# Side-chain replacements in a nanobody against UPF0122 protein GX082_06655

The target was UPF0122 protein GX082_06655 from Eubacteriales.

Target sequence: MDMKEVVRIGLLMDLYENLLTERQRDIMHQYINEDFSLNEISELTGVTRQAAHDTVKKSIHRLERFEKALGLIKHNDELRQKLKNIKEKLNDAGVRIADKELDELISEI

Starting nanobody, numbered sequentially along the chain: QVQLVESGGGLVQAEGSLRLSCLVSGDTFSTALLGWYRQAPGKQREFVARIGFYGSTYYADSVRGRFTISKDNSKKTLYLQMGSLQPEDTAVYYCRLIGYSSYWGQGTQVTVSS

Here is the predicted structure of the unmutated complex.
């Protein structure tokens, strides 16, 4: 699996995993965190390889639909950019008193 | 460019506790998936725990309820608090950072005596 895809699925799981079924969540964690192949997931869970593949695919699709509807990744990206812009404007005015607090907030979003 | 340095391993009696730390150099700490893995002698490396960018956590069944993963973004440090340790927890523990590349630490030995 591509590392960019792993990071995005990880962000989606971080935000939305509790909206998946328990089975979808478990299979997705096996797929992402434990580096299990679809064959290994099939053996561990007792479903066919195709069923494991379908579950991973449906779960990713469902996570992306949640992001399309709720937009939390998009919102956090926009908020981070706004905070960076505020910091830049303050620095341009010679004001550095809030730099530590802004940096801490930006690192958390 | 990214370096991960584990510490906190050692010898501990069964039912004891240890806290592992992983110091991450570089700028990718706060935007990456972070986790702990372990490898016992003669076995394949296995997943232990993961913490997400927004703080969600996930644990392997074998450690759930006994281990706690956490991080401190300001110190760029990942932690694993291990409690109720058993001899089967004996392994080399590795931290892992997954960003646009995957990075591993050198590992720290944890030995649990019966």
């Amino acid at each position: 699996m591509d590392m960019k895809e792993v990071v995005r699925i990880g962000l989606l799981m971080d935000l939305y995993e509790n909206l998946l079924t328990e089975r979808q969540r478990d299979i997705m964690h096996q797929y992402i965190n434990e580096d299990f192949s679809l064959n290994e997931i099939s053996e561990l869970t007792g479903v066919t390889r195709q069923a494991a593949h379908d579950t991973v695919k449906k779960s990713i699709h469902r996570l992306e639909r949640f992001e399309k509807a709720l937009g939390l990744i998009k919102h956090n990206d926009e908020l981070r950019q706004k905070l960076k812009n505020i910091k830049e404007k303050l620095n341009d005015a010679g004001v550095r008193i809030a730099d530590k607090e802004l940096d801490e907030l930006i690192s958390e979003i | 460019q990214v370096q991960l340095v584990e510490s906190g391993g050692g010898l501990v009696q069964a039912e004891g506790s240890l806290r592992l730390s992983c110091l991450v150099s570089g700028d990718t700490f706060s935007t990456a998936l972070l986790g702990w893995y372990r490898q016992a002698p003669g076995k394949q490396r296995e997943f232990v725990a993961r913490i997400g960018f927004y703080g969600s956590t996930y644990y392997a069944d074998s450690v759930r309820g006994r281990f706690t993963i956490s991080k401190d973004n300001s110190k760029k440090t990942l932690y694993l608090q291990m409690g109720s340790l058993q001899p089967e927890d004996t392994a080399v523990y590795y931290c892992r950072l997954i960003g646009y590349s995957s990075y591993w630490g050198q590992g720290t030995q944890v030995t649990v005596s019966s």

All structures and outcomes described here were computed from a structural model and have not been verified by measurement.

1. Y100S, in CDR3, gave a predicted gain in binding. Tyr100 had rested against the target's Lys4, whereas serine only grazed Met3. The binder's Ile98 gained contact with Met3, although Tyr54 and Ser56 each lost an interaction. Removing the ring may have let the loop settle closer to the target. This candidate became the baseline.

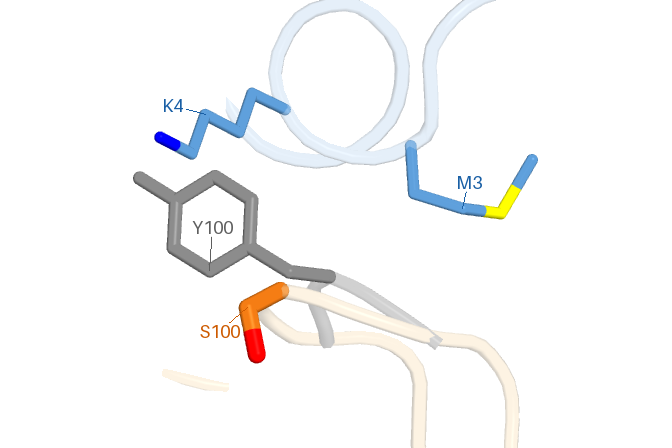
Y100S beside target Met3 and Lys4, with the old side chain gray, the new one orange and target residues blue. Throughout, dashed lines are the polar contacts of just the one model drawn; only those that persist from model to model count as bonds in the text.

2. S30N, in CDR1, left predicted binding unchanged. Serine had hydrogen-bonded to the backbone of target Ser107, and asparagine touched that residue without the bond. The bond apparently mattered little, and the baseline stood.

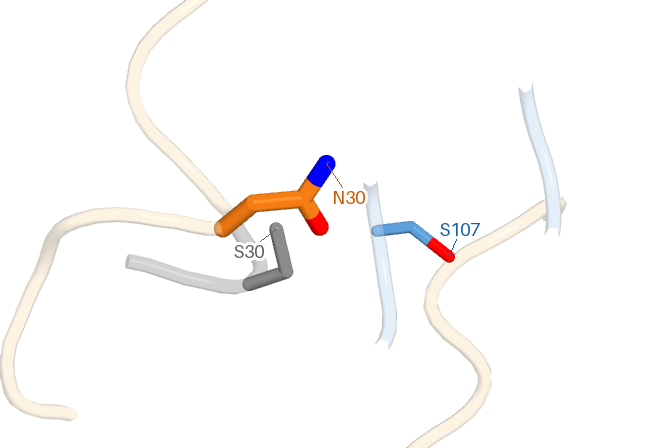
S30N with target Ser107.

3. Predicted binding was reduced by L33V, also in CDR1. Leucine had lain against Val6 and Gly10 of the target, while valine met Val7 instead. Glycine leaves a shallow hollow on a helix, which the shorter valine probably could not fill. Leucine was retained.

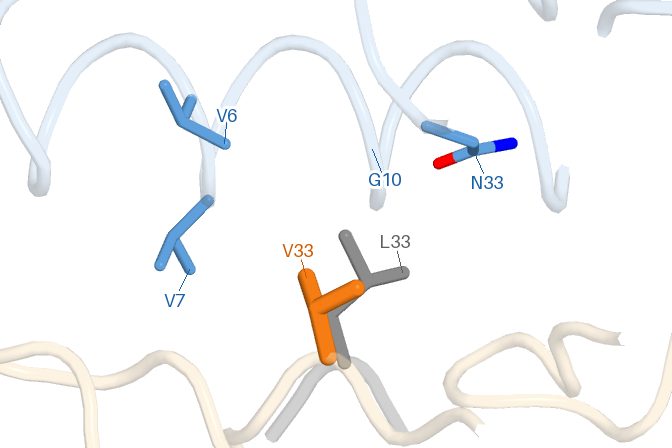
L33V with target Val6, Val7, Gly10 and Asn33.

4. G52R/S102F, in CDR2 and CDR3, caused a large predicted loss. Gly52 had only brushed target Asp14, and Ser102 target Met3. The candidate had no reliable binding arrangement and was discarded. Either bulky replacement might have crowded the interface, but their effects could not be separated.

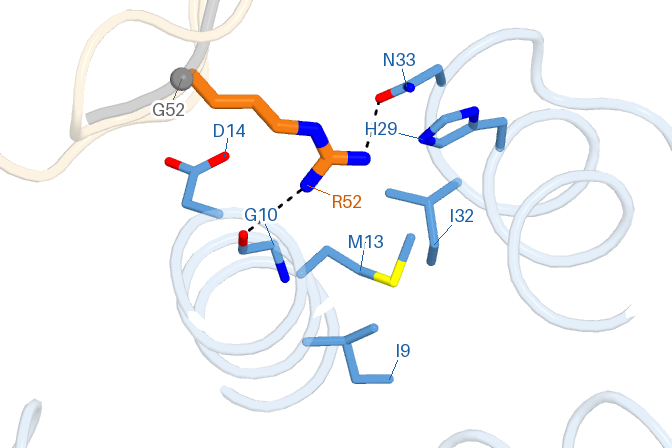
G52R among target Ile9, Gly10, Met13, Asp14, His29, Ile32 and Asn33.

5. With Y58K, in CDR2, predicted binding was reduced. Tyrosine had leaned on the target's His29 and hydrogen-bonded to Glu34; lysine kept only the His29 contact. The nanobody shifted, and its Arg50 exchanged a hydrogen bond to target Asn33 for a salt bridge with Glu17, while its Ile98 left Met3 and Val6. A flexible chain seemed a poor substitute for the ring, so tyrosine stayed.

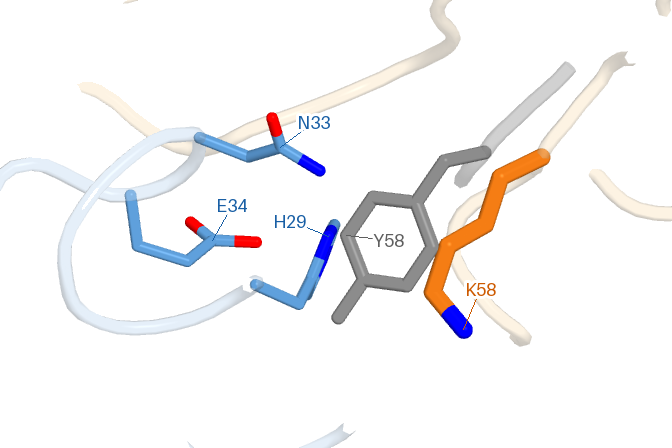
Y58K with target His29, Asn33 and Glu34.

6. I98G, in CDR3, produced a predicted loss. Isoleucine had covered the target's Met3 and Val6, which glycine scarcely reached. A new contact between the binder's Tyr103 and Met3 apparently did not compensate for the missing hydrophobic side chain or the looser backbone. The baseline was kept.

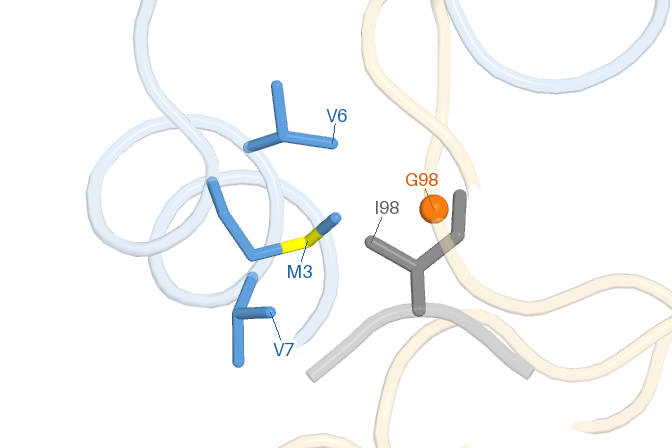
I98G with target Met3, Val6 and Val7.

7. Y58T brought a predicted loss. Threonine made only faint contact with the target's Glu17, His29 and Asn33, giving up both tyrosine's fit against His29 and its bond to Glu34. As with lysine, the binder's Arg50 gained a salt bridge to Glu17 while Ile98 lost Met3 and Val6. That bridge again seemed insufficient compensation, and the replacement was dropped.

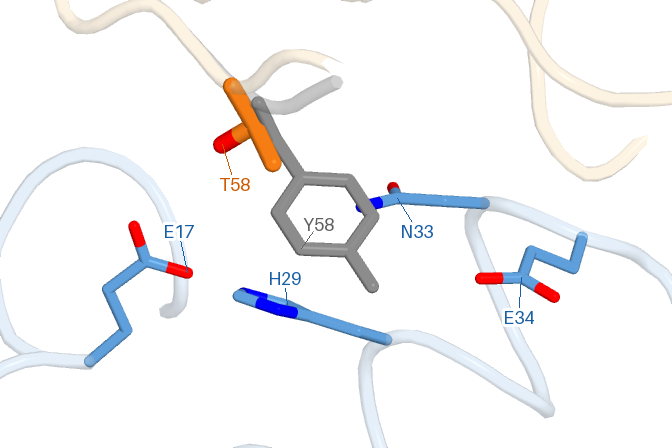
Y58T with target Glu17, His29, Asn33 and Glu34.

8. Predicted binding was greatly reduced by R96F, in CDR3. Arginine had formed a salt bridge with Asp35 in a target loop, and without it the nanobody could not be placed with confidence. Phenylalanine offers a carboxylate neither positive charge nor a hydrogen-bond donor, suggesting that this pair anchored the complex. Arg96 remained.

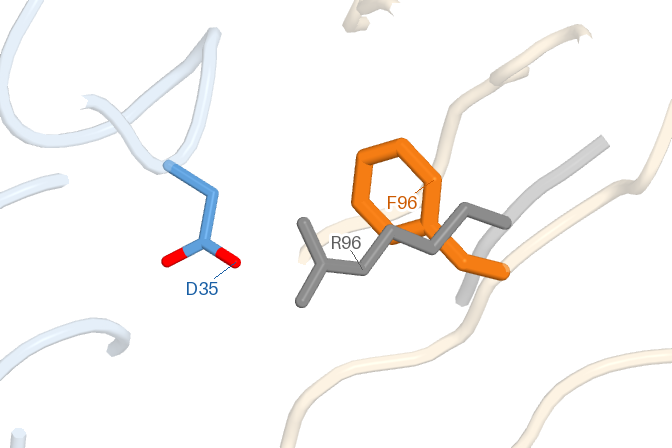
R96F with target Asp35.

9. S56A, in CDR2, made no appreciable difference to predicted binding. Serine's hydrogen bond to target Asp14 gave way to a marginal alanine contact. The hydroxyl seemed dispensable, perhaps because the loop's backbone also bonded to Asp14. The baseline did not change.

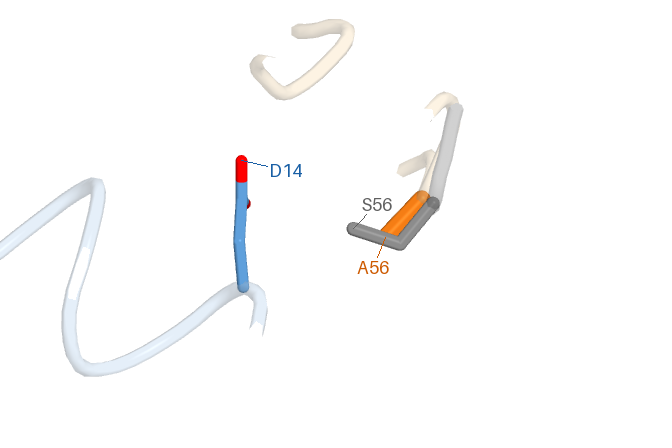
S56A with target Asp14.

10. A large predicted loss followed L33K. Leucine's contacts with the target's Val6 and Gly10 were replaced by no dependable binding arrangement at all. Burying a charge against this nonpolar patch would be costly, which may explain why lysine fared worse than valine. It was not adopted.

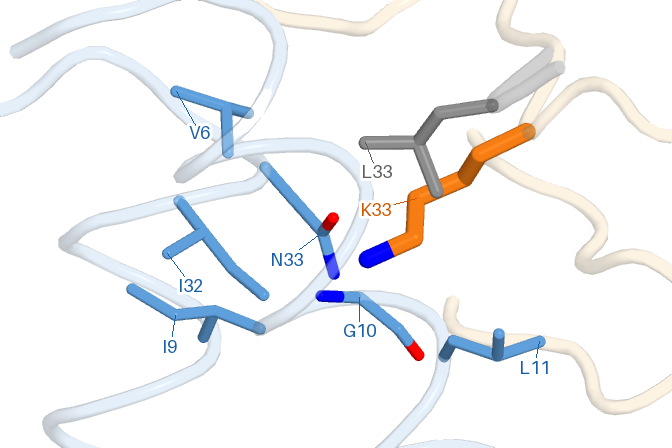
L33K laid onto the baseline's pose, with target Val6, Ile9, Gly10, Leu11, Ile32 and Asn33.

11. Predicted binding was unchanged by Y58F. Phenylalanine preserved the contact with target His29 but could not hydrogen-bond to Glu34. Taken with the lysine and threonine results, this suggested that the aromatic ring mattered more than its hydroxyl. The baseline kept tyrosine.

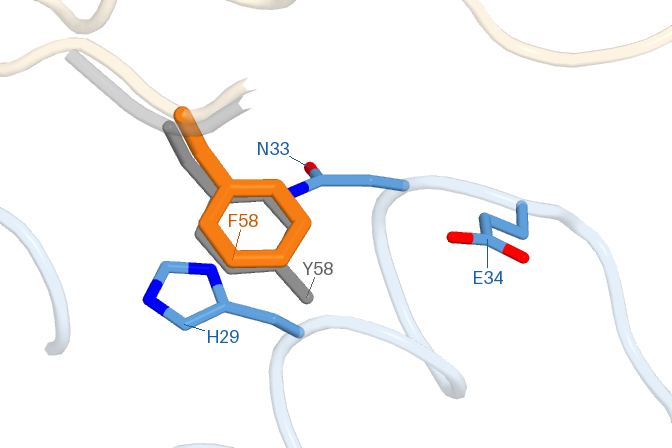
Y58F with target His29, Asn33 and Glu34.

12. Y54L, in CDR2, improved predicted binding. Leucine gave up tyrosine's hydrogen bond to target Asn76, but kept the backbone bond to Asp14 and the Leu15 contact, and also nestled against Asp14. The nanobody shifted, so that its Arg50 bonded to His29 and touched Ile32, and its framework Asn73 bonded to Ser107. A few contacts were lost, including the bond from the binder's Ser56. The smaller side chain may have allowed better seating overall. This became the new baseline.

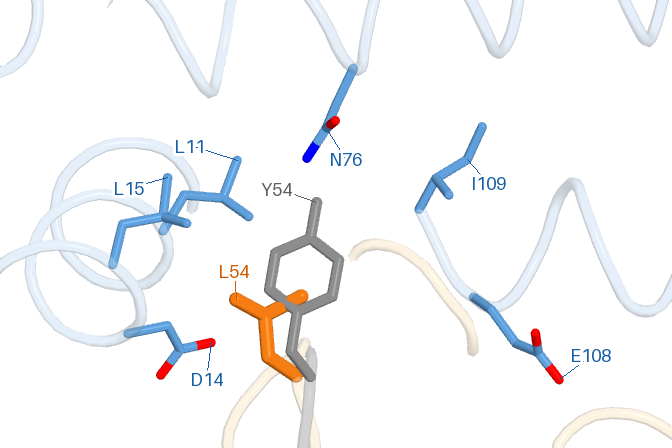
Y54L with target Leu11, Asp14, Leu15, Asn76, Glu108 and Ile109.

13. L33I/G99H, in CDR1 and CDR3, reduced predicted binding. Isoleucine only skimmed the target's Val6, Val7 and Gly10, where leucine had fitted against Gly10. Histidine lost the backbone hydrogen bond from Gly99 to target Asp35, and the binder's Ile98 moved from Ile32 to Val6. Either replacement could have been responsible, and neither was kept.

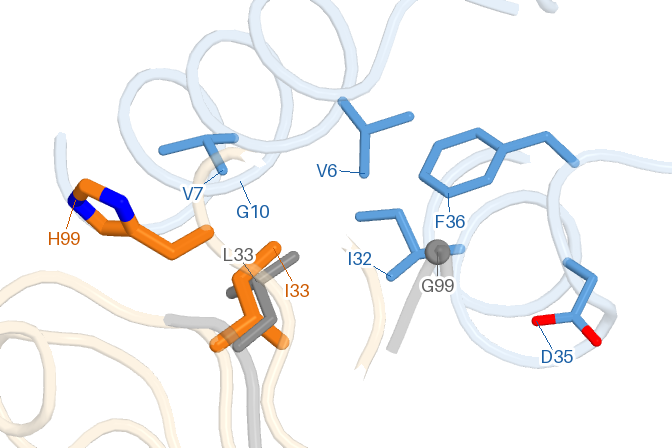
L33I/G99H with target Val6, Val7, Gly10, Ile32, Asp35 and Phe36.

14. R96G/S100P, both in CDR3, led to a large predicted loss. The salt bridge to target Asp35 was removed, and proline replaced a serine that had lightly touched Met3 and Asp35. No credible complex emerged. Losing arginine could have sufficed, as R96F suggested, although proline may also have distorted the loop. The baseline stood.

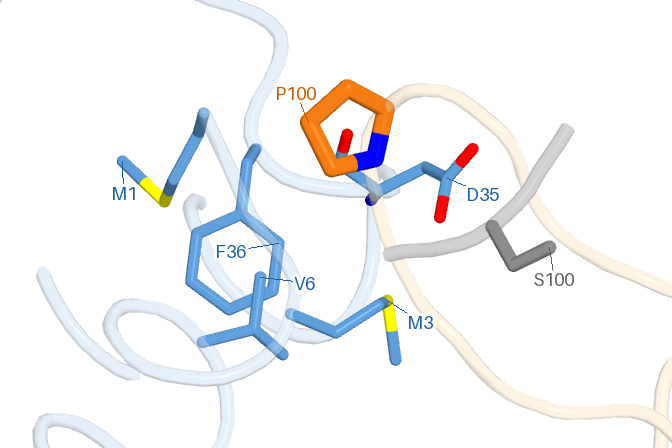
S100P laid onto the baseline's pose, with target Met1, Met3, Val6, Asp35 and Phe36.

15. For R50K/R96S, in CDR2 and CDR3, predicted binding was sharply reduced. Arg50 had hydrogen-bonded to the target's His29 and Asn33 and touched Ile32, whereas lysine merely lay against Asn33. Ser96 made no lasting contact in place of the Asp35 salt bridge. The nanobody shifted, and its Phe53 lost Val7 and Gly10. With both arginines gone, the cost of changing Arg50 alone remained unknown. Both were retained in the baseline.

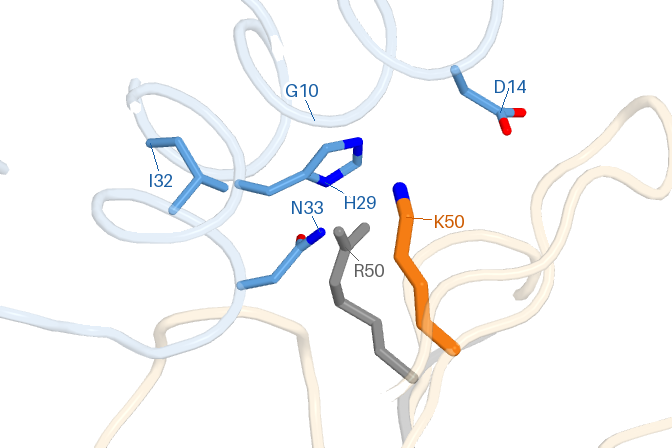
R50K with target Gly10, Asp14, His29, Ile32 and Asn33.

16. T31R/F53I, in CDR1 and CDR2, yielded a predicted gain. Threonine had hardly touched target Val7, while arginine reached Leu11, despite lying near the like-charged Arg80. Isoleucine lost phenylalanine's Gly10 contact but kept Val7, Leu11 and the backbone bond to Asp14. The binder's Leu54 gained Leu11 and Ile109, and its Leu97 gained Met3. Fuller coverage of Leu11 may explain the gain, though neither replacement could be credited alone. Both entered the baseline.

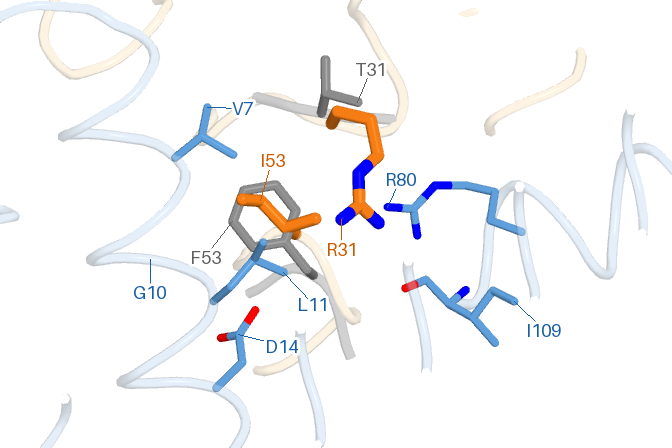
T31R/F53I with target Val7, Gly10, Leu11, Asp14, Arg80 and Ile109.

17. S100Q left predicted binding essentially unchanged. Glutamine made firmer contact with target Met3 than serine had, but the binder's Leu97 lost its own contact there. One interaction seemed simply to replace another, and serine stayed.

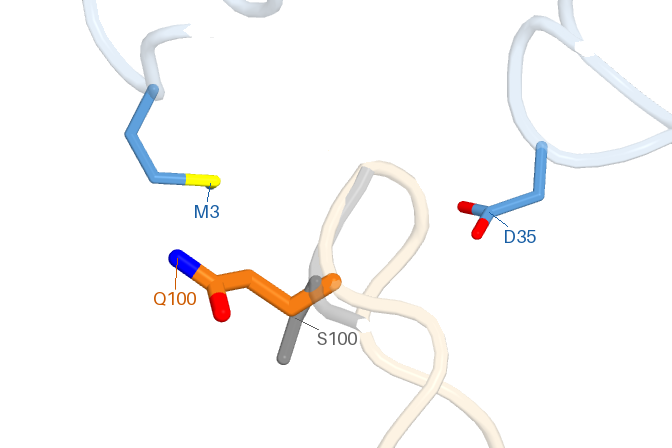
S100Q with target Met3 and Asp35.

18. L54F/I98L, in CDR2 and CDR3, resulted in a large predicted loss. Phenylalanine kept the target's Asp14, Leu15 and Ile109 but exchanged Leu11 for Asn76. Leu98 lost isoleucine's contact with target Ile32 and only grazed Met3 and Val6. The binder's Arg31 gained a salt bridge to Asp77, yet the candidate was rejected. Poorer hydrophobic fit at either site was plausible, but the contacts did not fully explain so large an effect.

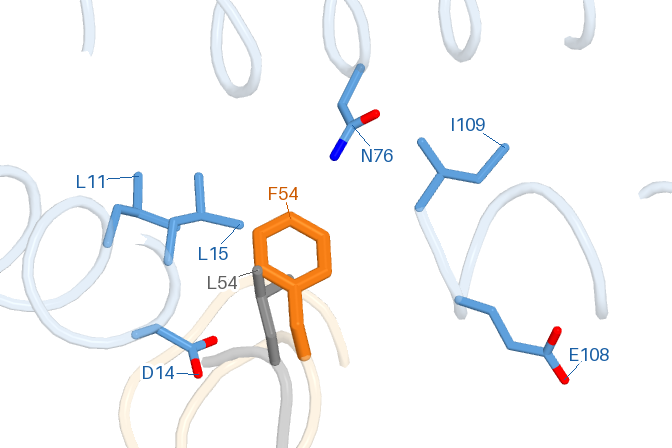
L54F with target Leu11, Asp14, Leu15, Asn76, Glu108 and Ile109.

The best design was candidate 16, carrying T31R/F53I/Y54L/Y100S. Its interface was modelled with confidence, and its predicted binding was greatly improved over the start.

Final sequence: QVQLVESGGGLVQAEGSLRLSCLVSGDTFSRALLGWYRQAPGKQREFVARIGILGSTYYADSVRGRFTISKDNSKKTLYLQMGSLQPEDTAVYYCRLIGSSSYWGQGTQVTVSS

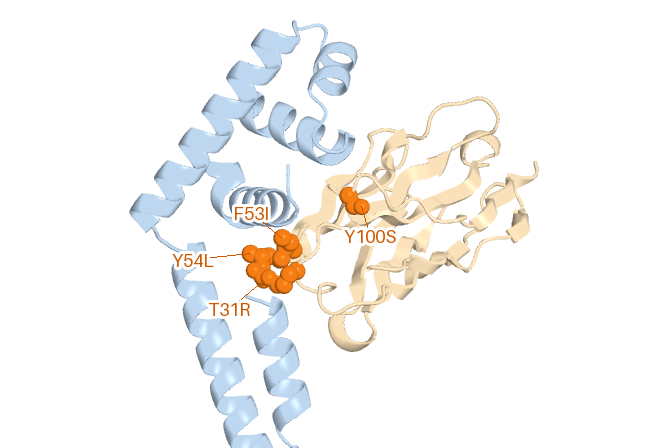
The whole final complex, with the target pale blue, the binder pale orange and side chains that differ from the start as orange spheres.

The predictions favored well-fitted aliphatic side chains along the target's helix from Met3 to Leu15. On the binder, these were Leu33 over Val6 and Gly10, and Leu54 against Leu11 and Leu15, with Ile98 nearby on target Ile32. Ile53 and Arg31 were favored as a pair around Leu11. The polar anchors were the binder's Arg96 and Gly99 backbone at Asp35, the backbone of residues 53 and 54 at Asp14, and probably Arg50 at His29 and Asn33. Binder position 58 called for an aromatic ring against His29, while position 100 did better with serine than tyrosine and also accepted glutamine. The hydroxyls at binder positions 30, 56 and 58 appeared optional.

The predictions argued against removing Arg96, shortening or charging Leu33, stripping the side chain from Ile98 and losing the ring at position 58. Added bulk at binder positions 52, 54, 99 and 102 also warranted caution, although those replacements were tested only in pairs.